Mutations in a minibinder against thymidylate kinase

The target was thymidylate kinase from Streptomyces.

Target sequence: MTTPPIVAFIGLDGAGKSTQIEMLKAAYEARGLSVFVHPNPSLQGLSARLDEVAVEHGYDDRFAMLGPDTHKIMTAAVKWMAMSSLGTAPEGTDLIIADRYAYCQIAAADALGASNRWLIEGLFRGLPEPTLTLFMDLDPALSVARVKARDPQEWIDHGFLTRMRAAYAALPQASAWTWIDADATFEEVHRRVLAAVEAKLGEAR

Starting binder sequence: MSRRERADEAFELLKRRLRRRLRRWLSPRFRPPARIFFEALEAEYERAADTIGLEAMYAANDLGRDPDE

Predicted complex (target, then binder):
């Protein structure tokens, strides 16, 4: 029995990954196929606890307390553990969707100015390679507007998202991804996503 | 050794290697952040332990080499 194909969705916060994941899942299920969306747990709990300790020690936040190297390895290791089961799915699963992948953590290391990207890459080296990686491409200005509309207290800003997009584009693997222009209606983006998936995996059976 | 016992052993080793790397970047006065981190990591391990890929764990324990050395 072979592992189901893995389709990973990556891209900037606010680019519509969650909507597109749900639409792809629904399209497969309408054809009688089973989809497993691999969990992507939030770092909000860890971040809040680290910020509390930072304030107790006289720092503005966890970034000021830890610096980028320490903060990045901590957050990347927790995300890695969540991804460490990637490729495992319930019996009968026809497609695995990964909500993000290792590239997000590597790009974030660069965007945050961390010097330990090599350690982050080492940590993720053993994860299964997705069959197809979709980069949901959106102008950083649009991405930040959507993120801030959801949470005005969000630390992510235009500068950070610009650096994230550049960091993604600079990865050697980026030329192998399918870049989806996400600046369109969610239905048009879905058609682009579904076309890319079918081109790579064949029409769903 | 059972699969779960191998996973537990690999996880203990990973935690030791991460502690070594964190000492490079943390002042001793910031031990509470390390504790908080390992608690979060352990919680994620507990959720994944029965489904974790052993090859991913073994590869993570190799961690790679600092290119500046």
């Amino acid at each position: 029995m072979t592992t189901p194909p893995i389709v990973a969705f990556i891209g900037l916060d606010g680019a519509g990954k969650s909507t597109q994941i749900e639409m792809l899942k629904a399209a497969y299920e309408a054809r009688g196929l089973s989809v497993f969306v691999h969990p992507n747990p939030s770092l909000q709990g860890l971040s809040a606890r680290l910020d509390e300790v930072a304030v107790e020690h006289g720092y503005d936040d966890r970034f000021a307390m830890l610096g980028p190297d320490t903060h990045k390895i901590m957050t990347a290791a927790v995300k890695w553990m969540a991804m460490s089961s990637l490729g495992t799915a319930p019996e009968g699963t026809d497609l695995i969707i990964a909500d993000r992948y290792a590239y997000c953590q590597i790009a974030a290391a660069d965007a945050l100015g961390a010097s330990n990207r090599w350690l982050i890459e080492g940590l993720f080296r053993g994860l299964p390679e997705p069959t197809l990686t979709l980069f949901m491409d959106l102008d950083p200005a649009l991405s930040v507007a959507r993120v801030k509309a959801r949470d005005p207290q969000e630390w992510i800003d235009h500068g950070f998202l610009t650096r994230m997009r550049a960091a993604y584009a600079a990865l050697p693997q980026a030329s192998a991804w399918t870049w989806i222009d996400a600046d369109a209606t969610f239905e048009e983006v879905h058609r682009r996503v579904l076309a890319a998936v079918e081109a790579k995996l064949g029409e769903a059976r | 050794m059972s699969r779960r016992e191998r996973a537990d052993e690999a996880f203990e080793l990973l935690k030791r290697r991460l502690r070594r790397r964190l000492r490079r970047w943390l002042s001793p006065r910031f031990r509470p952040p390390a504790r908080i981190f390992f608690e979060a990591l352990e919680a994620e391990y507990e959720r994944a332990a029965d489904t974790i890929g052993l090859e991913a764990m073994y590869a993570a324990n190799d961690l790679g080499r600092d290119p500046d050395e």

All structures and changes in binding described here were predicted by computation, not measured.

1. The first mutant carried L63A, in helix 3 of the binder, where Leu63 lay against target Leu119 and Leu123. It ranked far lower than the starting design and could not be placed on the target with confidence. Cutting leucine back to a methyl group probably removed hydrophobic contact that this version of the interface could not spare.

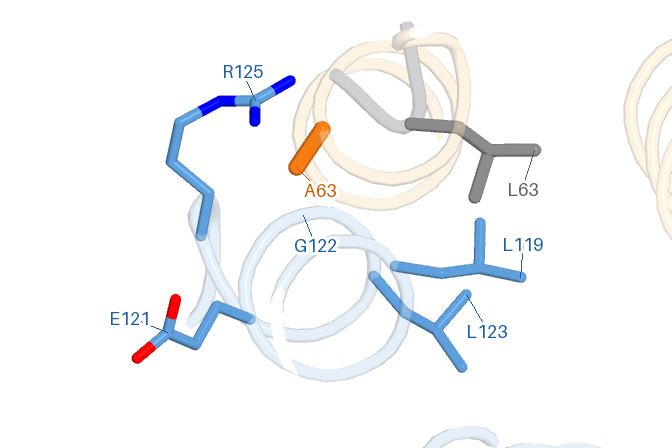
L63A laid onto the earlier design's pose, with the old side chain in gray, the new one in orange, and target Leu119, Glu121, Gly122, Leu123 and Arg125 in blue. These views use one predicted model apiece and draw its polar contacts as dashes; the text counts only contacts that most of the models share.

2. A40L and A60Y enlarged two binder alanines: Ala40 in helix 2 grazed target Leu46 and Val78, while Ala60 in helix 3 sat against target Trp80 and Leu123. Predicted binding was greatly reduced. No reliable complex emerged, and although crowding between closely fitted helices was a plausible cause, the effects of the two mutations could not be separated.

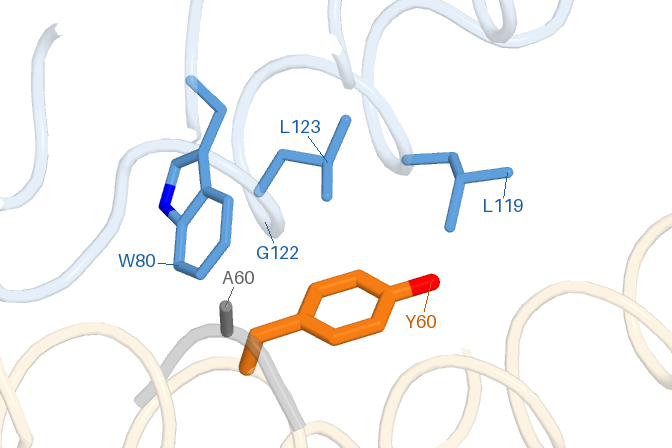
A60Y beside target Trp80, Leu119, Gly122 and Leu123.

3. R29F was combined with M57R. The binder's loop residue Arg29 made only glancing contact with target His57, and Met57 in helix 3 rested on target Trp80. This mutant was predicted to bind far worse. Its placement was too uncertain to interpret, though trading a nonpolar partner of the tryptophan for a charged one may have contributed.

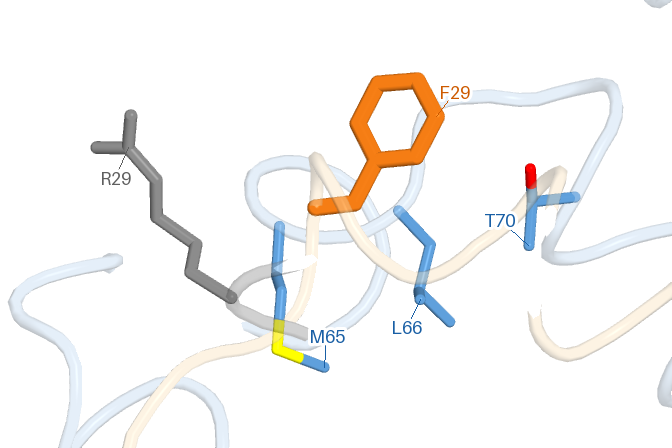
R29F laid onto the earlier design's pose, with target Met65, Leu66 and Thr70.

4. L63P put proline in place of the binder leucine that touched target Leu119 and Leu123. The mutant ranked much lower, again without a dependable binding mode. Proline lacks both the reach of leucine and a backbone NH, so it may have disturbed the end of helix 3 as well as giving up the hydrophobic contact.

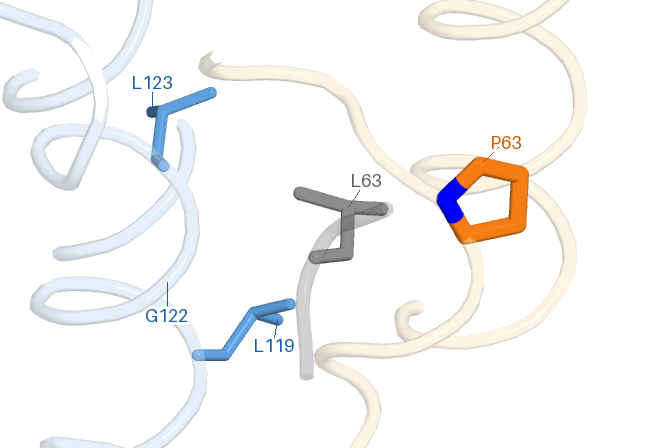
L63P laid onto the earlier design's pose, with target Leu119, Gly122 and Leu123.

5. M57R was made alone, replacing the binder methionine on target Trp80. Predicted binding was reduced. The arginine left the tryptophan, hydrogen-bonded to the backbone of target Ser84 and Leu86, and lay against Ser84 and Pro128. Binder Glu44 gained contact with target Pro41, but binder Thr51 lost its hydrogen bonds to target Ser85 and Thr88. The new interactions apparently did not repay those losses. The drop was smaller than in mutant 3, suggesting that R29F had added a cost there.

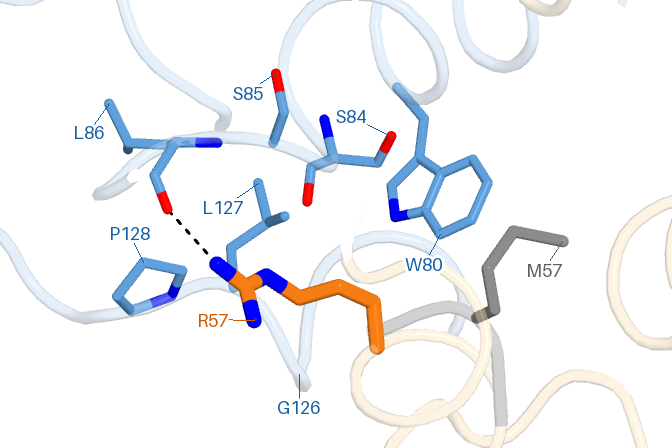
M57R among target Trp80, Ser84, Ser85, Leu86 and Pro128.

6. F30Q and R65L changed two binder loop residues: Phe30, which leaned on target Met65, and Arg65, which only brushed target Trp118. The pair ranked far lower, leaving the starting design as the current lead. Gln30 hydrogen-bonded to the backbone of target Met65, and Leu65 settled against target Trp118. However, binder Leu18 lost touch with target Ile73, and binder Thr51 no longer hydrogen-bonded to target Ser85. These losses, or removal of the aromatic ring, may have been responsible, but neither mutation was tested alone.

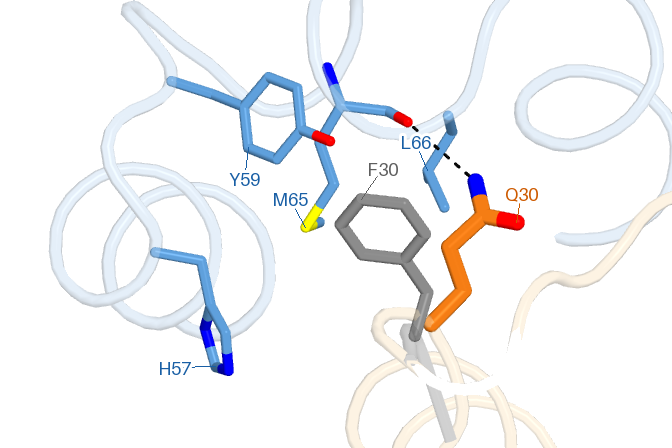
F30Q with target His57, Tyr59, Met65 and Leu66.

7. L14F was paired with L63A. Binder Leu14, in helix 1, touched target Trp80, and Leu63 touched target Leu119 and Leu123. This mutant was predicted to bind better and became the current lead, carrying both mutations forward. Phe14 spanned target Ala77, Trp80, Met81 and Leu123, while Ala63 sat against target Gly122. Binder Glu44 and Met57 picked up target Pro41 and Met81, respectively, and binder Asp66 and Pro67 came away from target Trp118. Since L63A alone had ranked far lower, the gain pointed to L14F, whose ring probably filled this hydrophobic patch well enough to make Leu63 dispensable.

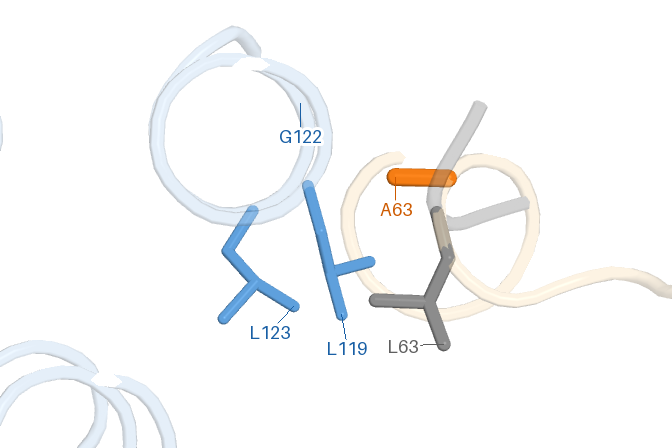
L63A next to target Leu119, Gly122 and Leu123.

8. T51I altered the binder loop between helices 2 and 3, where Thr51 touched target Thr88 and hydrogen-bonded to target Ser85 through both backbone and side chain. It ranked lower than the current lead. Ile51 still contacted both target residues, but the hydrogen bonds were gone. Isoleucine is branched like threonine but has no hydroxyl, so the polar pairing was probably what mattered here.

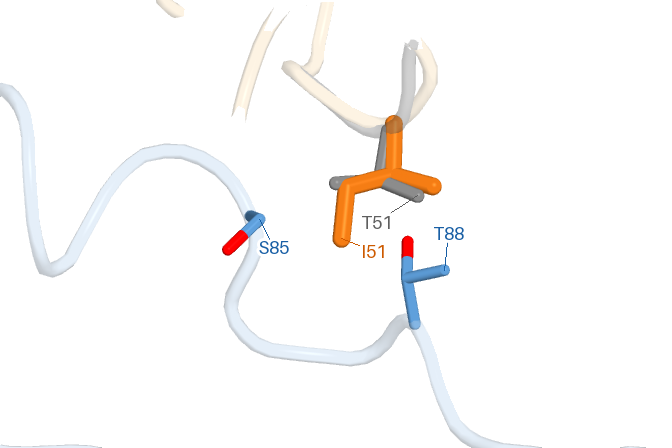
T51I with target Ser85 and Thr88.

9. P33L replaced a proline early in binder helix 2 that lay against target Val53 and Met65. Predicted binding improved, and this mutant became the current lead. Leu33 reached target Met65, Leu66 and Met74, a nonpolar cluster that likely suited the longer side chain. Other shifts may have helped: binder Arg29 made a backbone hydrogen bond to target His57, binder Phe30 met the same histidine, and binder Arg35 was no longer near the like charge of target Arg49. In helix 1, Leu18 gained target Ala77 while Phe14 lost target Leu123.

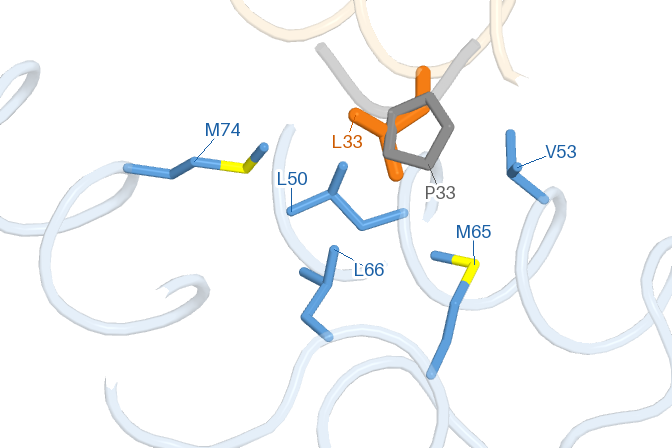
P33L among target Leu50, Val53, Met65, Leu66 and Met74.

10. L22F enlarged a leucine of binder helix 1 that rested on target Met74. The mutant was predicted to bind worse. Phe22 touched more of the target, adding Thr70 and Ile73, and binder Phe14 and Leu33 gained target Leu123 and Leu50, respectively. Yet binder Leu18 lost target Ala77, binder Ala60 lost target Leu123, and binder Arg35 again approached target Arg49. The ring may have made room for itself at the expense of the fit elsewhere.

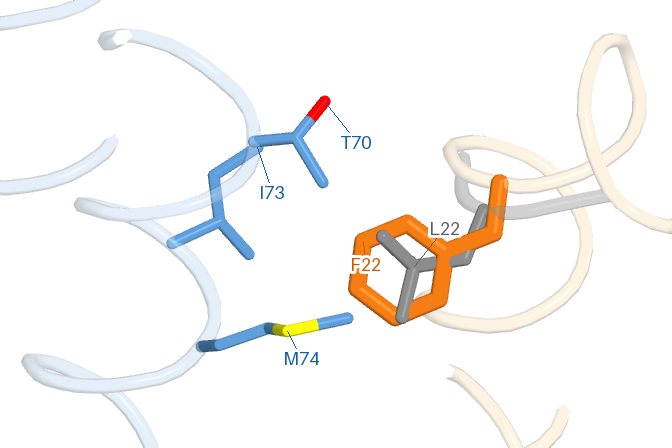
L22F beside target Thr70, Ile73 and Met74.

11. A60F placed a ring where the binder's alanine methyl met target Trp80 and Leu123. Predicted binding was sharply reduced. Phe60 kept only Leu123, and although binder Ala56 now reached target Trp80, binder Phe14 lost target Ala77 and binder Thr51 lost its hydrogen bonds to target Ser85. The space was probably too tight for an aromatic side chain, a reading consistent with the tyrosine in mutant 2.

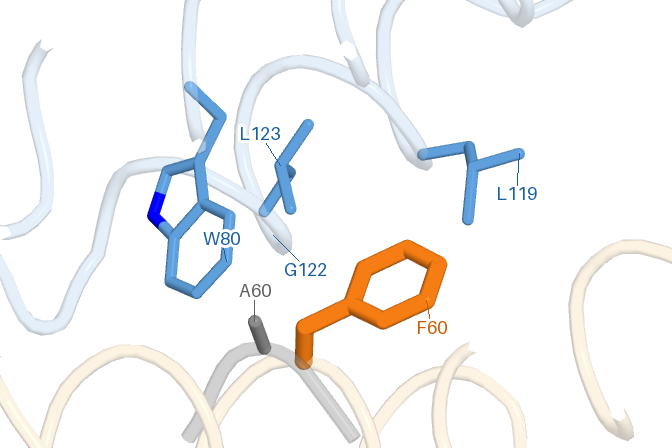
A60F with target Trp80, Leu119, Gly122 and Leu123.

12. A60V and A63L came together in binder helix 3, where Ala60 contacted target Trp80 and Leu123 and Ala63 contacted target Gly122. The combination ranked lower. Both new side chains kept those partners, Leu63 added target Leu119, and binder Phe14 regained target Leu123, but binder Phe14 and Leu18 both lost target Ala77. The added bulk may have shifted helix 1, though neither mutation could be singled out.

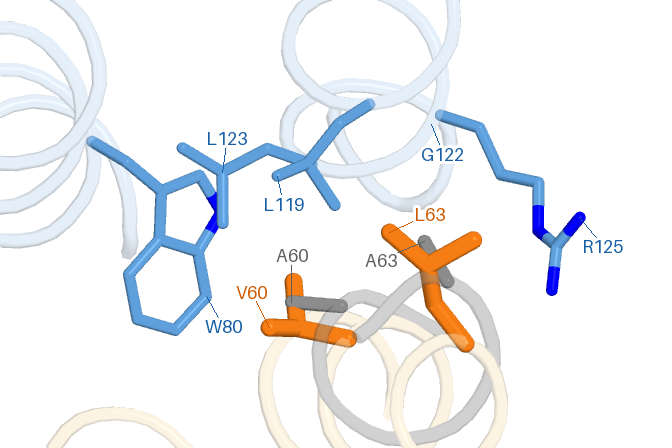
A63L and A60V with target Trp80, Leu119, Gly122, Leu123 and Arg125.

13. F37W changed the phenylalanine in binder helix 2 that nestled among target Met74, Ala77 and Val78. Predicted binding was reduced. Trp37 hydrogen-bonded to the backbone of Met74 and stayed against Met74 and Ala77, but gave up Val78. Binder Leu18 and Leu33 also lost target Ala77 and Leu66, respectively. The larger indole seemingly cost more in shape complementarity than its hydrogen bond returned.

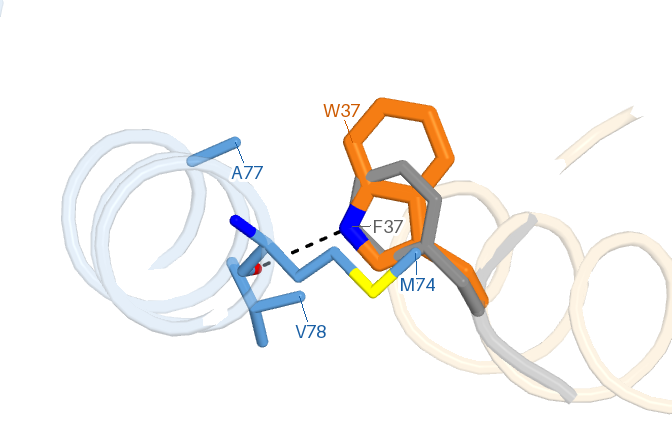
F37W against target Met74, Ala77 and Val78.

14. G64L added a side chain at the end of binder helix 3, where Gly64 had scarcely reached target Leu119. This mutant ranked higher and became the current lead. Leu64 lay against target Leu123, and binder Phe14, Leu33 and Ile52 gained target Leu123, Leu50 and Trp80, respectively. Binder Met57 let go of target Met81, and binder Ala60 of target Leu123. Leucine probably helped by covering nonpolar surface, and it may also have steadied the helix better than flexible glycine.

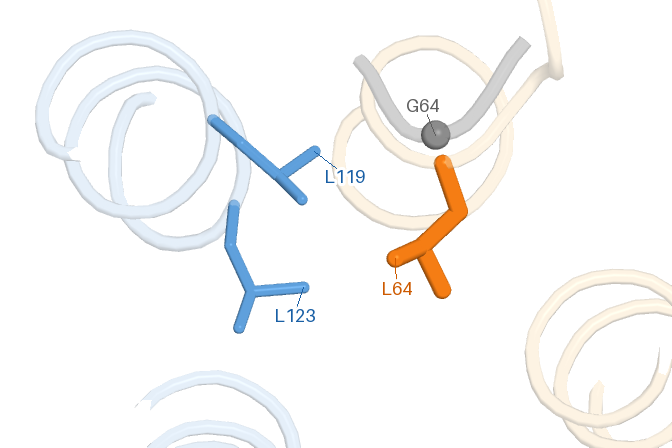
G64L near target Leu119 and Leu123.

15. L33K introduced a charge where binder Leu33 sat among target Leu50, Met65, Leu66 and Met74. It was predicted to bind far worse than the current lead. Lys33 touched only target Val53 and Met65, and the backbone hydrogen bond from binder Arg29 to target His57 disappeared. Burying a charged amine in that nonpolar cluster was presumably too costly.

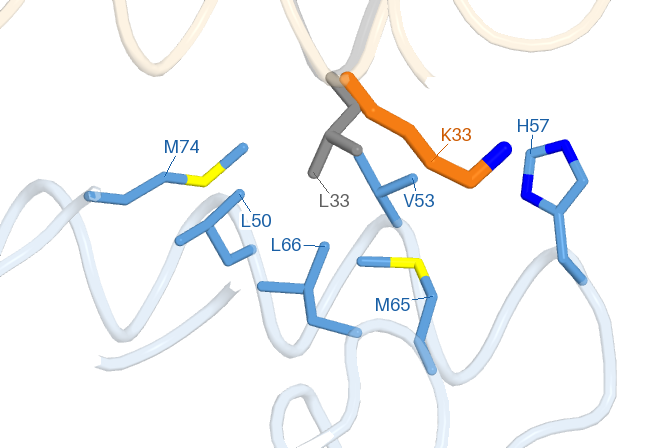
L33K among target Leu50, Val53, His57, Met65, Leu66 and Met74.

The best design overall was mutant 14, carrying L14F, P33L, L63A and G64L. It ranked far higher than the start, and its interface was predicted with confidence.

Final binder sequence: MSRRERADEAFELFKRRLRRRLRRWLSPRFRPLARIFFEALEAEYERAADTIGLEAMYAANDALRDPDE

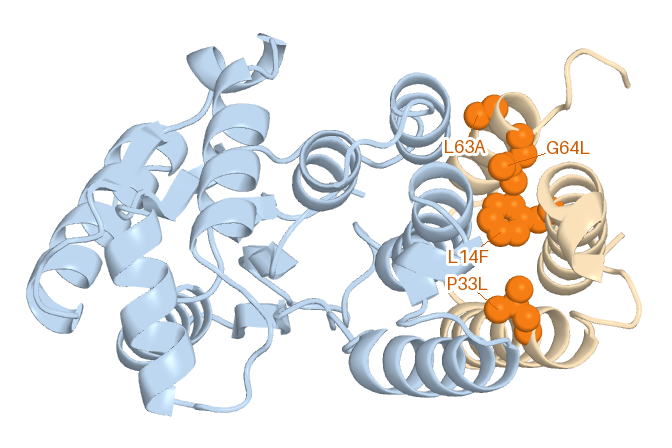
The whole final complex, with the target in pale blue, the binder in pale orange and the side chains that differ from the start as orange spheres.

The predictions favored a binder that covered the target's hydrophobic helices with closely sized side chains. That meant phenylalanine at binder position 14 against target Ala77, Trp80, Met81 and Leu123; leucine at 33 among target Leu50, Met65, Leu66 and Met74; and leucine at 64 on target Leu123. They also favored keeping binder Leu22 and Phe37 by target Met74, and binder Met57 and the small Ala60 on target Trp80. At the polar edge, binder Thr51 was preferred to isoleucine, probably for its hydrogen bonds to target Ser85.

The predictions argued against extra aromatic bulk at binder positions 22, 37 and 60, positive charge at 33 and 57, and proline at 63. Alanine at 63 was tolerated only alongside Phe14. Mutants that gained a hydrogen bond while losing hydrophobic contact were consistently predicted to bind worse.